The target was the bacterial large ribosomal subunit protein bL9.

Target sequence: MDRKVILLADVKGVGHKNDVVSVSVGYAANYLLPQRLAIEATSERVAALSKHKTAVSQEKDVALARAQDLAAKLTGQSVTVRAKATPQGRLYGAITPDEIAAAIGSQLGVAVEKRTVSTDEPIKALGVYAIALKLNPQVTALVSVTVAEIV

Starting minibinder sequence: MSESLSEIIEKYLSEDERRFLEENDDLFGFIQHEDGTYAIHIFLPNGREAVVRFKTKEEFVRVLKLIIRAMSQ

Predicted starting complex, target first:
């Protein structure tokens, strides 16, 4: 008699978490179930698993829509960050992602996390920079950051 | 419509082969995936394990018979 089980973790060569597989009875009873690698795939648990997968997909859709809305508010906008500079226009310290995020929050009214701010190169001089905000794995916004001298 | 692991073993293995599996039921795990593929999880005496996956029932049965023969010597 076979047993249907739901994997609770990735089992190398066997399957991935949440896979429903049919296994030999001894394998389930002696290996998978005792080690909490699987649980019995009852009709109720399979239905709950399907409902959970649907809910996760809906949460991703909401998160994507929010990221797209945020990107629409930010792309093509500009913010100003003021800093001390030498007469040659060099900054005494690089502009941090924190400073950029704060400027976006205060000047555009949009709260962004500093970890979304992508600076491949440290900003060490006055000027205008196109800064990418990675709002979601699928959504990027571009904000113009003007680094100007403190008056 | 698709044969279960138990039906495959009863239908395609000899009595001697089935007896070997029963006597050594702690050495083998059989897996049938929903996509029509199969796997054998082999537990070795030194605590080592091997998993072999097969695309078809025919490959599963043929290799299982070979493993039984090699181990029953």
């Amino acid at each position: 008699m076979d047993r249907k089980v739901i994997l609770l973790a990735d089992v190398k060569g066997v399957g991935h978490k949440n896979d429903v597989v049919s296994v030999s009875v001894g394998y389930a009873a002696n290996y998978l179930l005792p080690q909490r690698l699987a649980i019995e795939a009852t009709s109720e648990r399979v239905a709950a698993l399907s409902k959970h997968k649907t809910a996760v997909s809906q949460e991703k859709d909401v998160a994507l829509a929010r990221a797209q809305d945020l990107a629409a508010k930010l792309t093509g906008q500009s913010v100003t960050v003021r800093a001390k500079a030498t007469p040659q226009g060099r900054l005494y310290g690089a502009i941090t992602p924190d400073e950029i995020a704060a400027a976006i929050g205060s000047q555009l009214g949009v709260a962004v996390e500093k970890r979304t701010v992508s600076t491949d190169e440290p900003i060490k001089a006055l000027g205008v920079y196109a800064i990418a905000l990675k709002l979601n794995p699928q959504v990027t916004a571009l904000v113009s950051v003007t680094v100007a001298e403190i008056v | 419509m698709s044969e279960s692991l138990s039906e495959i073993i009863e239908k395609y293995l000899s009595e001697d082969e089935r007896r070997f599996l029963e006597e050594n039921d702690d050495l083998f795990g059989f897996i049938q995936h929903e996509d029509g593929t199969y796997a054998i999880h082999i537990f070795l005496p030194n605590g080592r394990e091997a998993v072999v996956r097969f695309k078809t029932k025919e490959e599963f049965v043929r290799v299982l018979k070979l493993i039984i023969r090699a181990m029953s010597q």

All structures and binding outcomes described here were predicted by computer, not measured.

The first variant changed the binder's serine 4 to asparagine and leucine 5 to arginine. Ser4 had grazed the target's Asp2, while Leu5, in the first helix, lay against target Asp2 and Val23 and made a backbone hydrogen bond to Asp2. Predicted affinity was lower. Arg5 formed a salt bridge with Asp2, but the Val23 contact disappeared, as did the hydrogen bonds from binder Ser6 to Asp2. Asn4 made no lasting contact. The new charge pair apparently did not repay these losses.

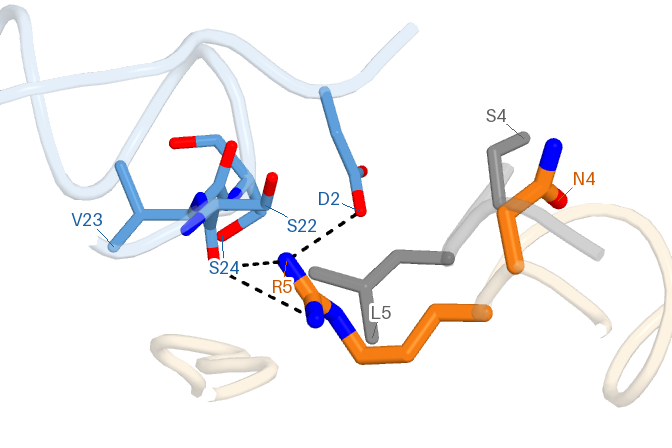
Serine 4 to asparagine and leucine 5 to arginine near target Asp2 and Val23, with old side chains gray, new ones orange and target residues blue. In every panel, a dashed line is a polar contact in that particular model; the discussion ignores those that don't recur across predictions.

In the binder's first strand, phenylalanine 28 was changed to aspartate and phenylalanine 30 to tyrosine. Phe28 had brushed the target's Ser24; Phe30 rested on it and paired with its backbone. The variant scored far below the working design, still the starting sequence. No reliable binding position emerged. Either more polar side chain may have unsettled the strand.

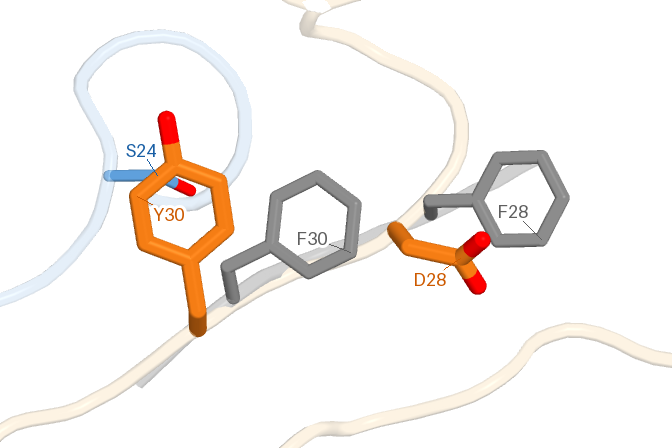
Phenylalanine 28 to aspartate and phenylalanine 30 to tyrosine beside target Ser24.

Binder leucine 5, which touched target Asp2 and Val23, was next changed to aspartate. The modelled interaction got weaker. Asp5 kept the backbone hydrogen bond but lost Val23, the binder shifted, and its Ser6 lost a backbone hydrogen bond to Asp2. Placing a negative charge close to Asp2 probably added repulsion to the loss of nonpolar contact.

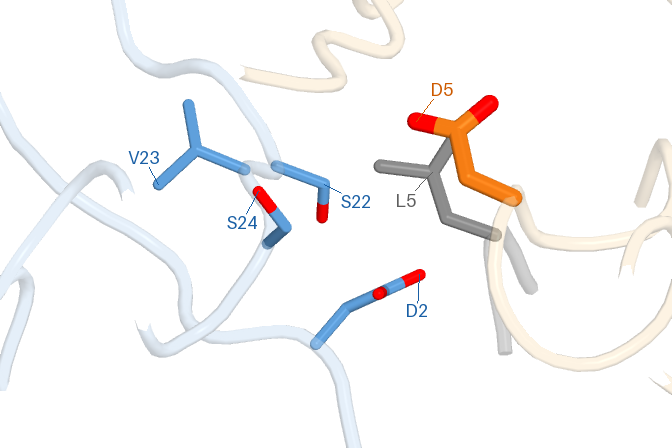
Leucine 5 to aspartate near target Asp2 and Val23.

In the binder's third strand, arginine 53 was changed to glutamate. The arginine had only skimmed Gly13 and Val14 in a target loop. Predicted affinity was essentially unchanged, and the edit was not kept. Glu53 settled against Gly13, while binder Val51 lost contact with Val14. Charge seemed to matter little here.

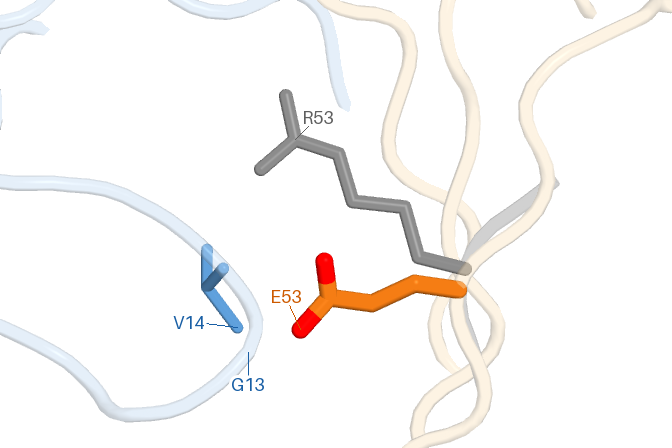
Arginine 53 to glutamate beside target Gly13 and Val14.

Another variant changed binder leucine 5 to arginine alone, again replacing the side chain that lay on target Asp2 and Val23. This was predicted to impair binding. Arg5 touched Asp2 and formed the salt bridge, but left Val23. The binder shifted, losing its Ser6 backbone bond to Asp2 and its Val51 contact with target Val14. Since both charges fared poorly, leucine's nonpolar fit was probably what this position needed.

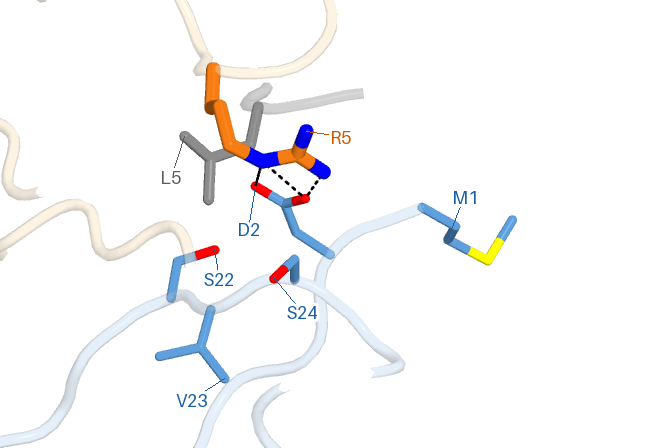
Leucine 5 to arginine near target Asp2 and Val23.

Binder phenylalanine 30 was then changed to leucine, and isoleucine 31 to phenylalanine. Phe30 had paired with target Ser24, and Ile31 sat in a hydrophobic patch formed by target Val14, Val21, Val23 and Tyr27. Predicted affinity was much lower. The model could not place the binder with confidence. An aromatic ring may have been too bulky for the patch, although this variant alone could not separate the edits.

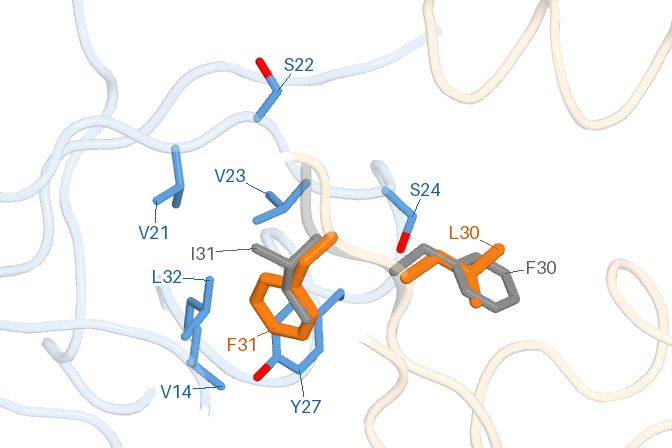
Phenylalanine 30 to leucine and isoleucine 31 to phenylalanine, overlaid on the earlier pose near target Val14, Val21, Val23, Ser24 and Tyr27.

The next edits were binder glycine 29 to phenylalanine and glutamate 34 to valine. Gly29 had lightly touched target Ser24 and Tyr27, and Glu34, in a loop, had grazed target Val20. The modelled interaction got much weaker, with no dependable placement of the binder. A large ring where there had been no side chain could have crowded the interface.

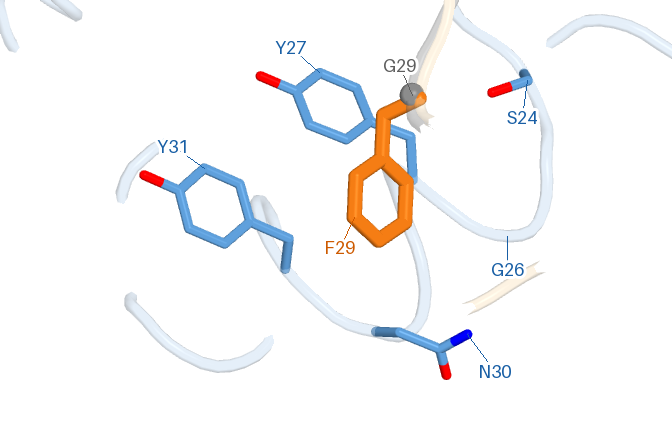
Glycine 29 to phenylalanine, overlaid on the earlier pose near target Ser24 and Tyr27.

Binder isoleucine 31, nestled among the target's valines and Tyr27, was changed by itself to glutamine. This variant scored far below the working design and had no trustworthy bound arrangement. Burying an amide costs it hydrogen bonds to water, which this largely nonpolar patch probably could not replace.

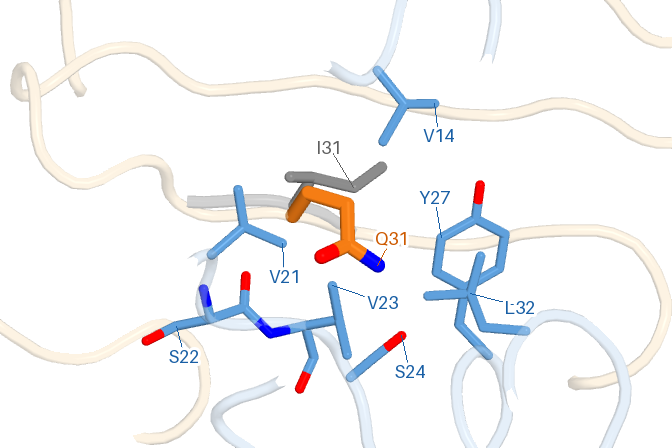
Isoleucine 31 to glutamine, overlaid on the earlier pose near target Val14, Val21, Val23 and Tyr27.

Binder glutamate 34 to valine was also paired with phenylalanine 43 to leucine. Glu34 had brushed target Val20, while Phe43, in the second strand, leaned on Tyr27 and Tyr31 of a target helix. Predicted affinity was lower. Both new residues kept those partners, and binder Ser6 gained a hydrogen bond to the backbone of target Asp2. Leucine may have covered the tyrosines less well than a ring. Because Val34 allowed a defined complex here, Phe29 was the likelier cause of the earlier disruption.

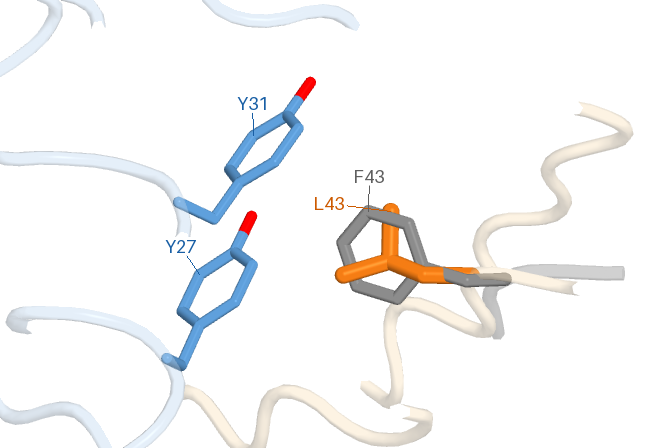
Phenylalanine 43 to leucine beside target Tyr27 and Tyr31.

In the same binder strand, alanine 39, in faint contact with target Gly13, was changed to glycine. The edit was predicted to impair binding. Gly39 had no steady partner on the target. Removing the methyl group may also have loosened the strand, since glycine makes a backbone more flexible.

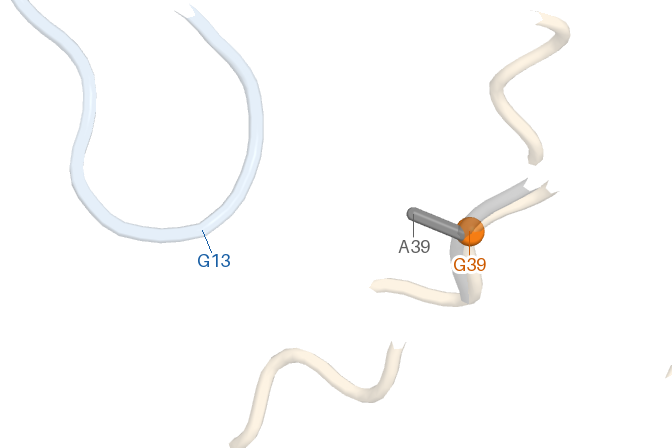
Alanine 39 to glycine near target Gly13.

Binder phenylalanine 54, a third-strand residue with no consistent target contact, was changed to leucine. The modelled interaction got stronger, and this variant became the working design. Leu54 made no steady contact either, so the interface contacts did not explain the gain.

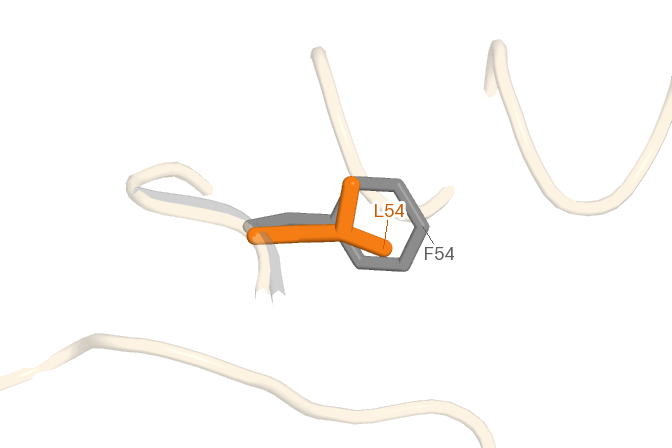
Phenylalanine 54 to leucine, with no target residue close enough to be drawn.

On that background, binder glutamine 32 was changed to threonine and valine 51 to isoleucine. Gln32 had paired backbone to backbone with target Ser22, and Val51 had covered target Gly13 and Val14. Predicted affinity was far lower. Thr32 retained the pairing and added a hydrogen bond to the Ser22 backbone. Ile51 touched only Gly13, while binder His33 gained contact with Val14. The larger residue may have fitted the loop poorly, but these modest changes did not explain so large a drop.

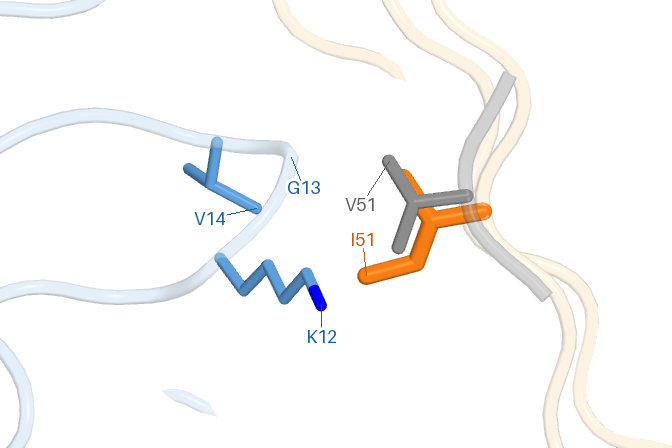
Valine 51 to isoleucine beside target Gly13 and Val14.

Binder phenylalanine 30 to leucine was next combined with isoleucine 31 to valine, replacing the residues on target Ser24 and in the hydrophobic patch. The variant scored above the working design, and both edits were carried forward. Leu30 preserved the hydrogen bonds and packing with Ser24, and Val31 still reached Val14, Val21, Val23 and Tyr27. The smaller side chains may have seated the strand more comfortably, though neither could be credited alone. That leucine was tolerated also pointed to Phe31 as the problem in the earlier pairing.

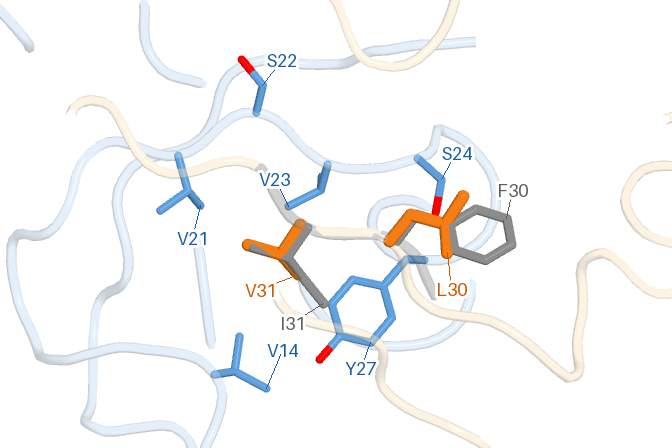
Phenylalanine 30 to leucine and isoleucine 31 to valine near target Val14, Val21, Val23, Ser24 and Tyr27.

A further variant changed binder serine 6 to tyrosine and glutamate 34 to glutamine. Ser6 had hydrogen-bonded to target Asp2, and Glu34 now rested on target Val20. It scored level with the working design and was set aside. Tyr6 traded the hydrogen bond for contact with target Met1, and Gln34 only grazed target Lys4 and Val20. The gains and losses may have cancelled.

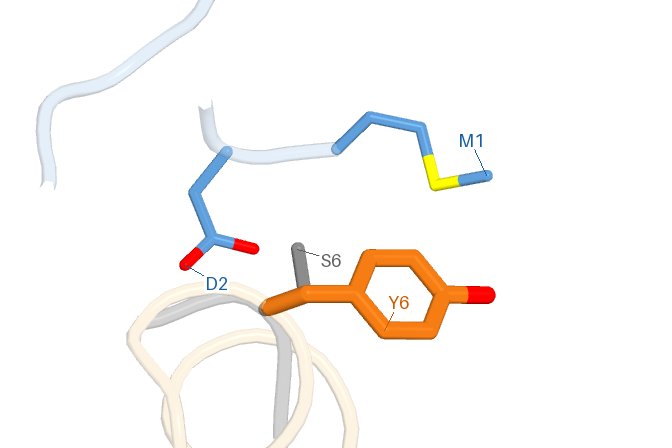
Serine 6 to tyrosine near target Met1 and Asp2.

Binder valine 51 was changed to alanine and valine 52 to lysine. Val51 had lain on target Gly13 and Val14, whereas Val52 had no regular partner. The pair was predicted to improve binding and joined the working design. Ala51 stayed on Gly13, which Lys52 just reached. Binder Ala39 now met Val14, and binder Arg53 formed a backbone-to-backbone hydrogen bond with Gly13. Less bulk at position 51 may have let the loop approach, although the lysine could also have contributed.

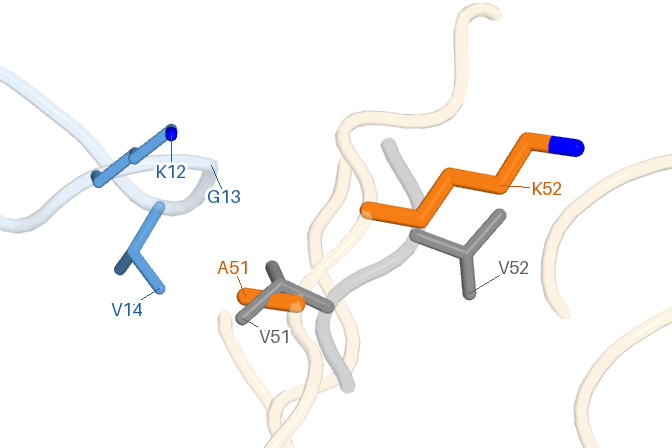
Valine 51 to alanine and valine 52 to lysine beside target Gly13 and Val14.

Binder leucine 30 was changed to aspartate and alanine 39 to methionine. Leu30 had lain against and hydrogen-bonded to target Ser24, and Ala39 had touched target Val14. The modelled interaction got much weaker. Asp30 kept the hydrogen bonds but lost the packing, while Met39 reached both Gly13 and Val14. Binder Ser6 gained contacts with target Met1 and Asp2, but binder Val31 and His33 left target Val21, and binder Glu34 left Val20. The charge, the added bulk or both may have pried the strands apart.

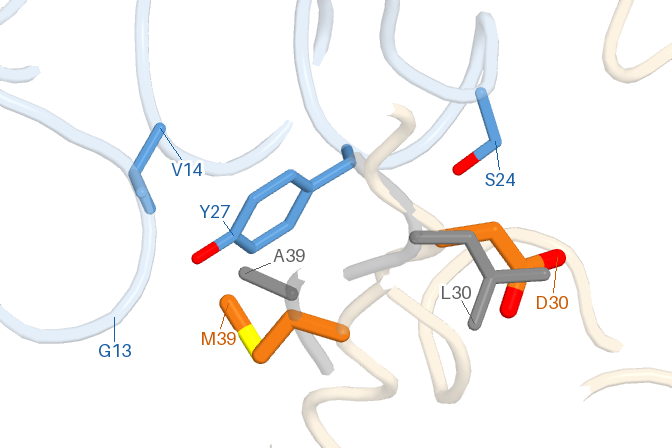
Leucine 30 to aspartate and alanine 39 to methionine near target Gly13, Val14 and Ser24.

The best design therefore carried Leu30, Val31, Ala51, Lys52 and Leu54. Its predicted affinity was far higher than that of the starting binder, and its interface was modelled with confidence.

Final sequence: MSESLSEIIEKYLSEDERRFLEENDDLFGLVQHEDGTYAIHIFLPNGREAAKRLKTKEEFVRVLKLIIRAMSQ

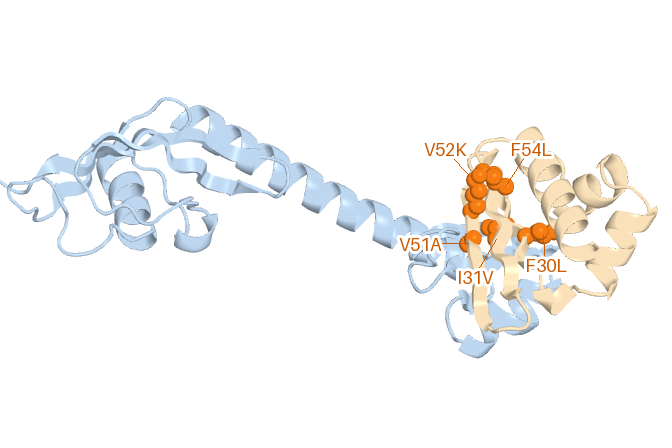
The final complex, with the target pale blue, the binder pale orange and the side chains that differ from the start shown as orange spheres.

Overall, the predictions favored a binder whose residues 30 and 32 paired with the backbone of target Ser24 and Ser22. They favored a nonpolar residue at 30 and a compact aliphatic one at 31, facing target Val14, Val21, Val23 and Tyr27. Leu5 suited target Val23, and Phe43 appeared to suit target Tyr27 and Tyr31. Binder His33 and His41, never varied, supplied hydrogen bonds to the target's Val14 backbone and Tyr27, respectively. Near the target's Gly13 loop, alanines at binder positions 39 and 51 were preferred, alongside a backbone bond from residue 53.

The predictions argued against charge at binder position 5, glutamine at 31 and glycine at 39. Less certainly, because the edits came in pairs, they also disfavored polar residues at 28 or 30 and added bulk at 29, 31, 39 or 51.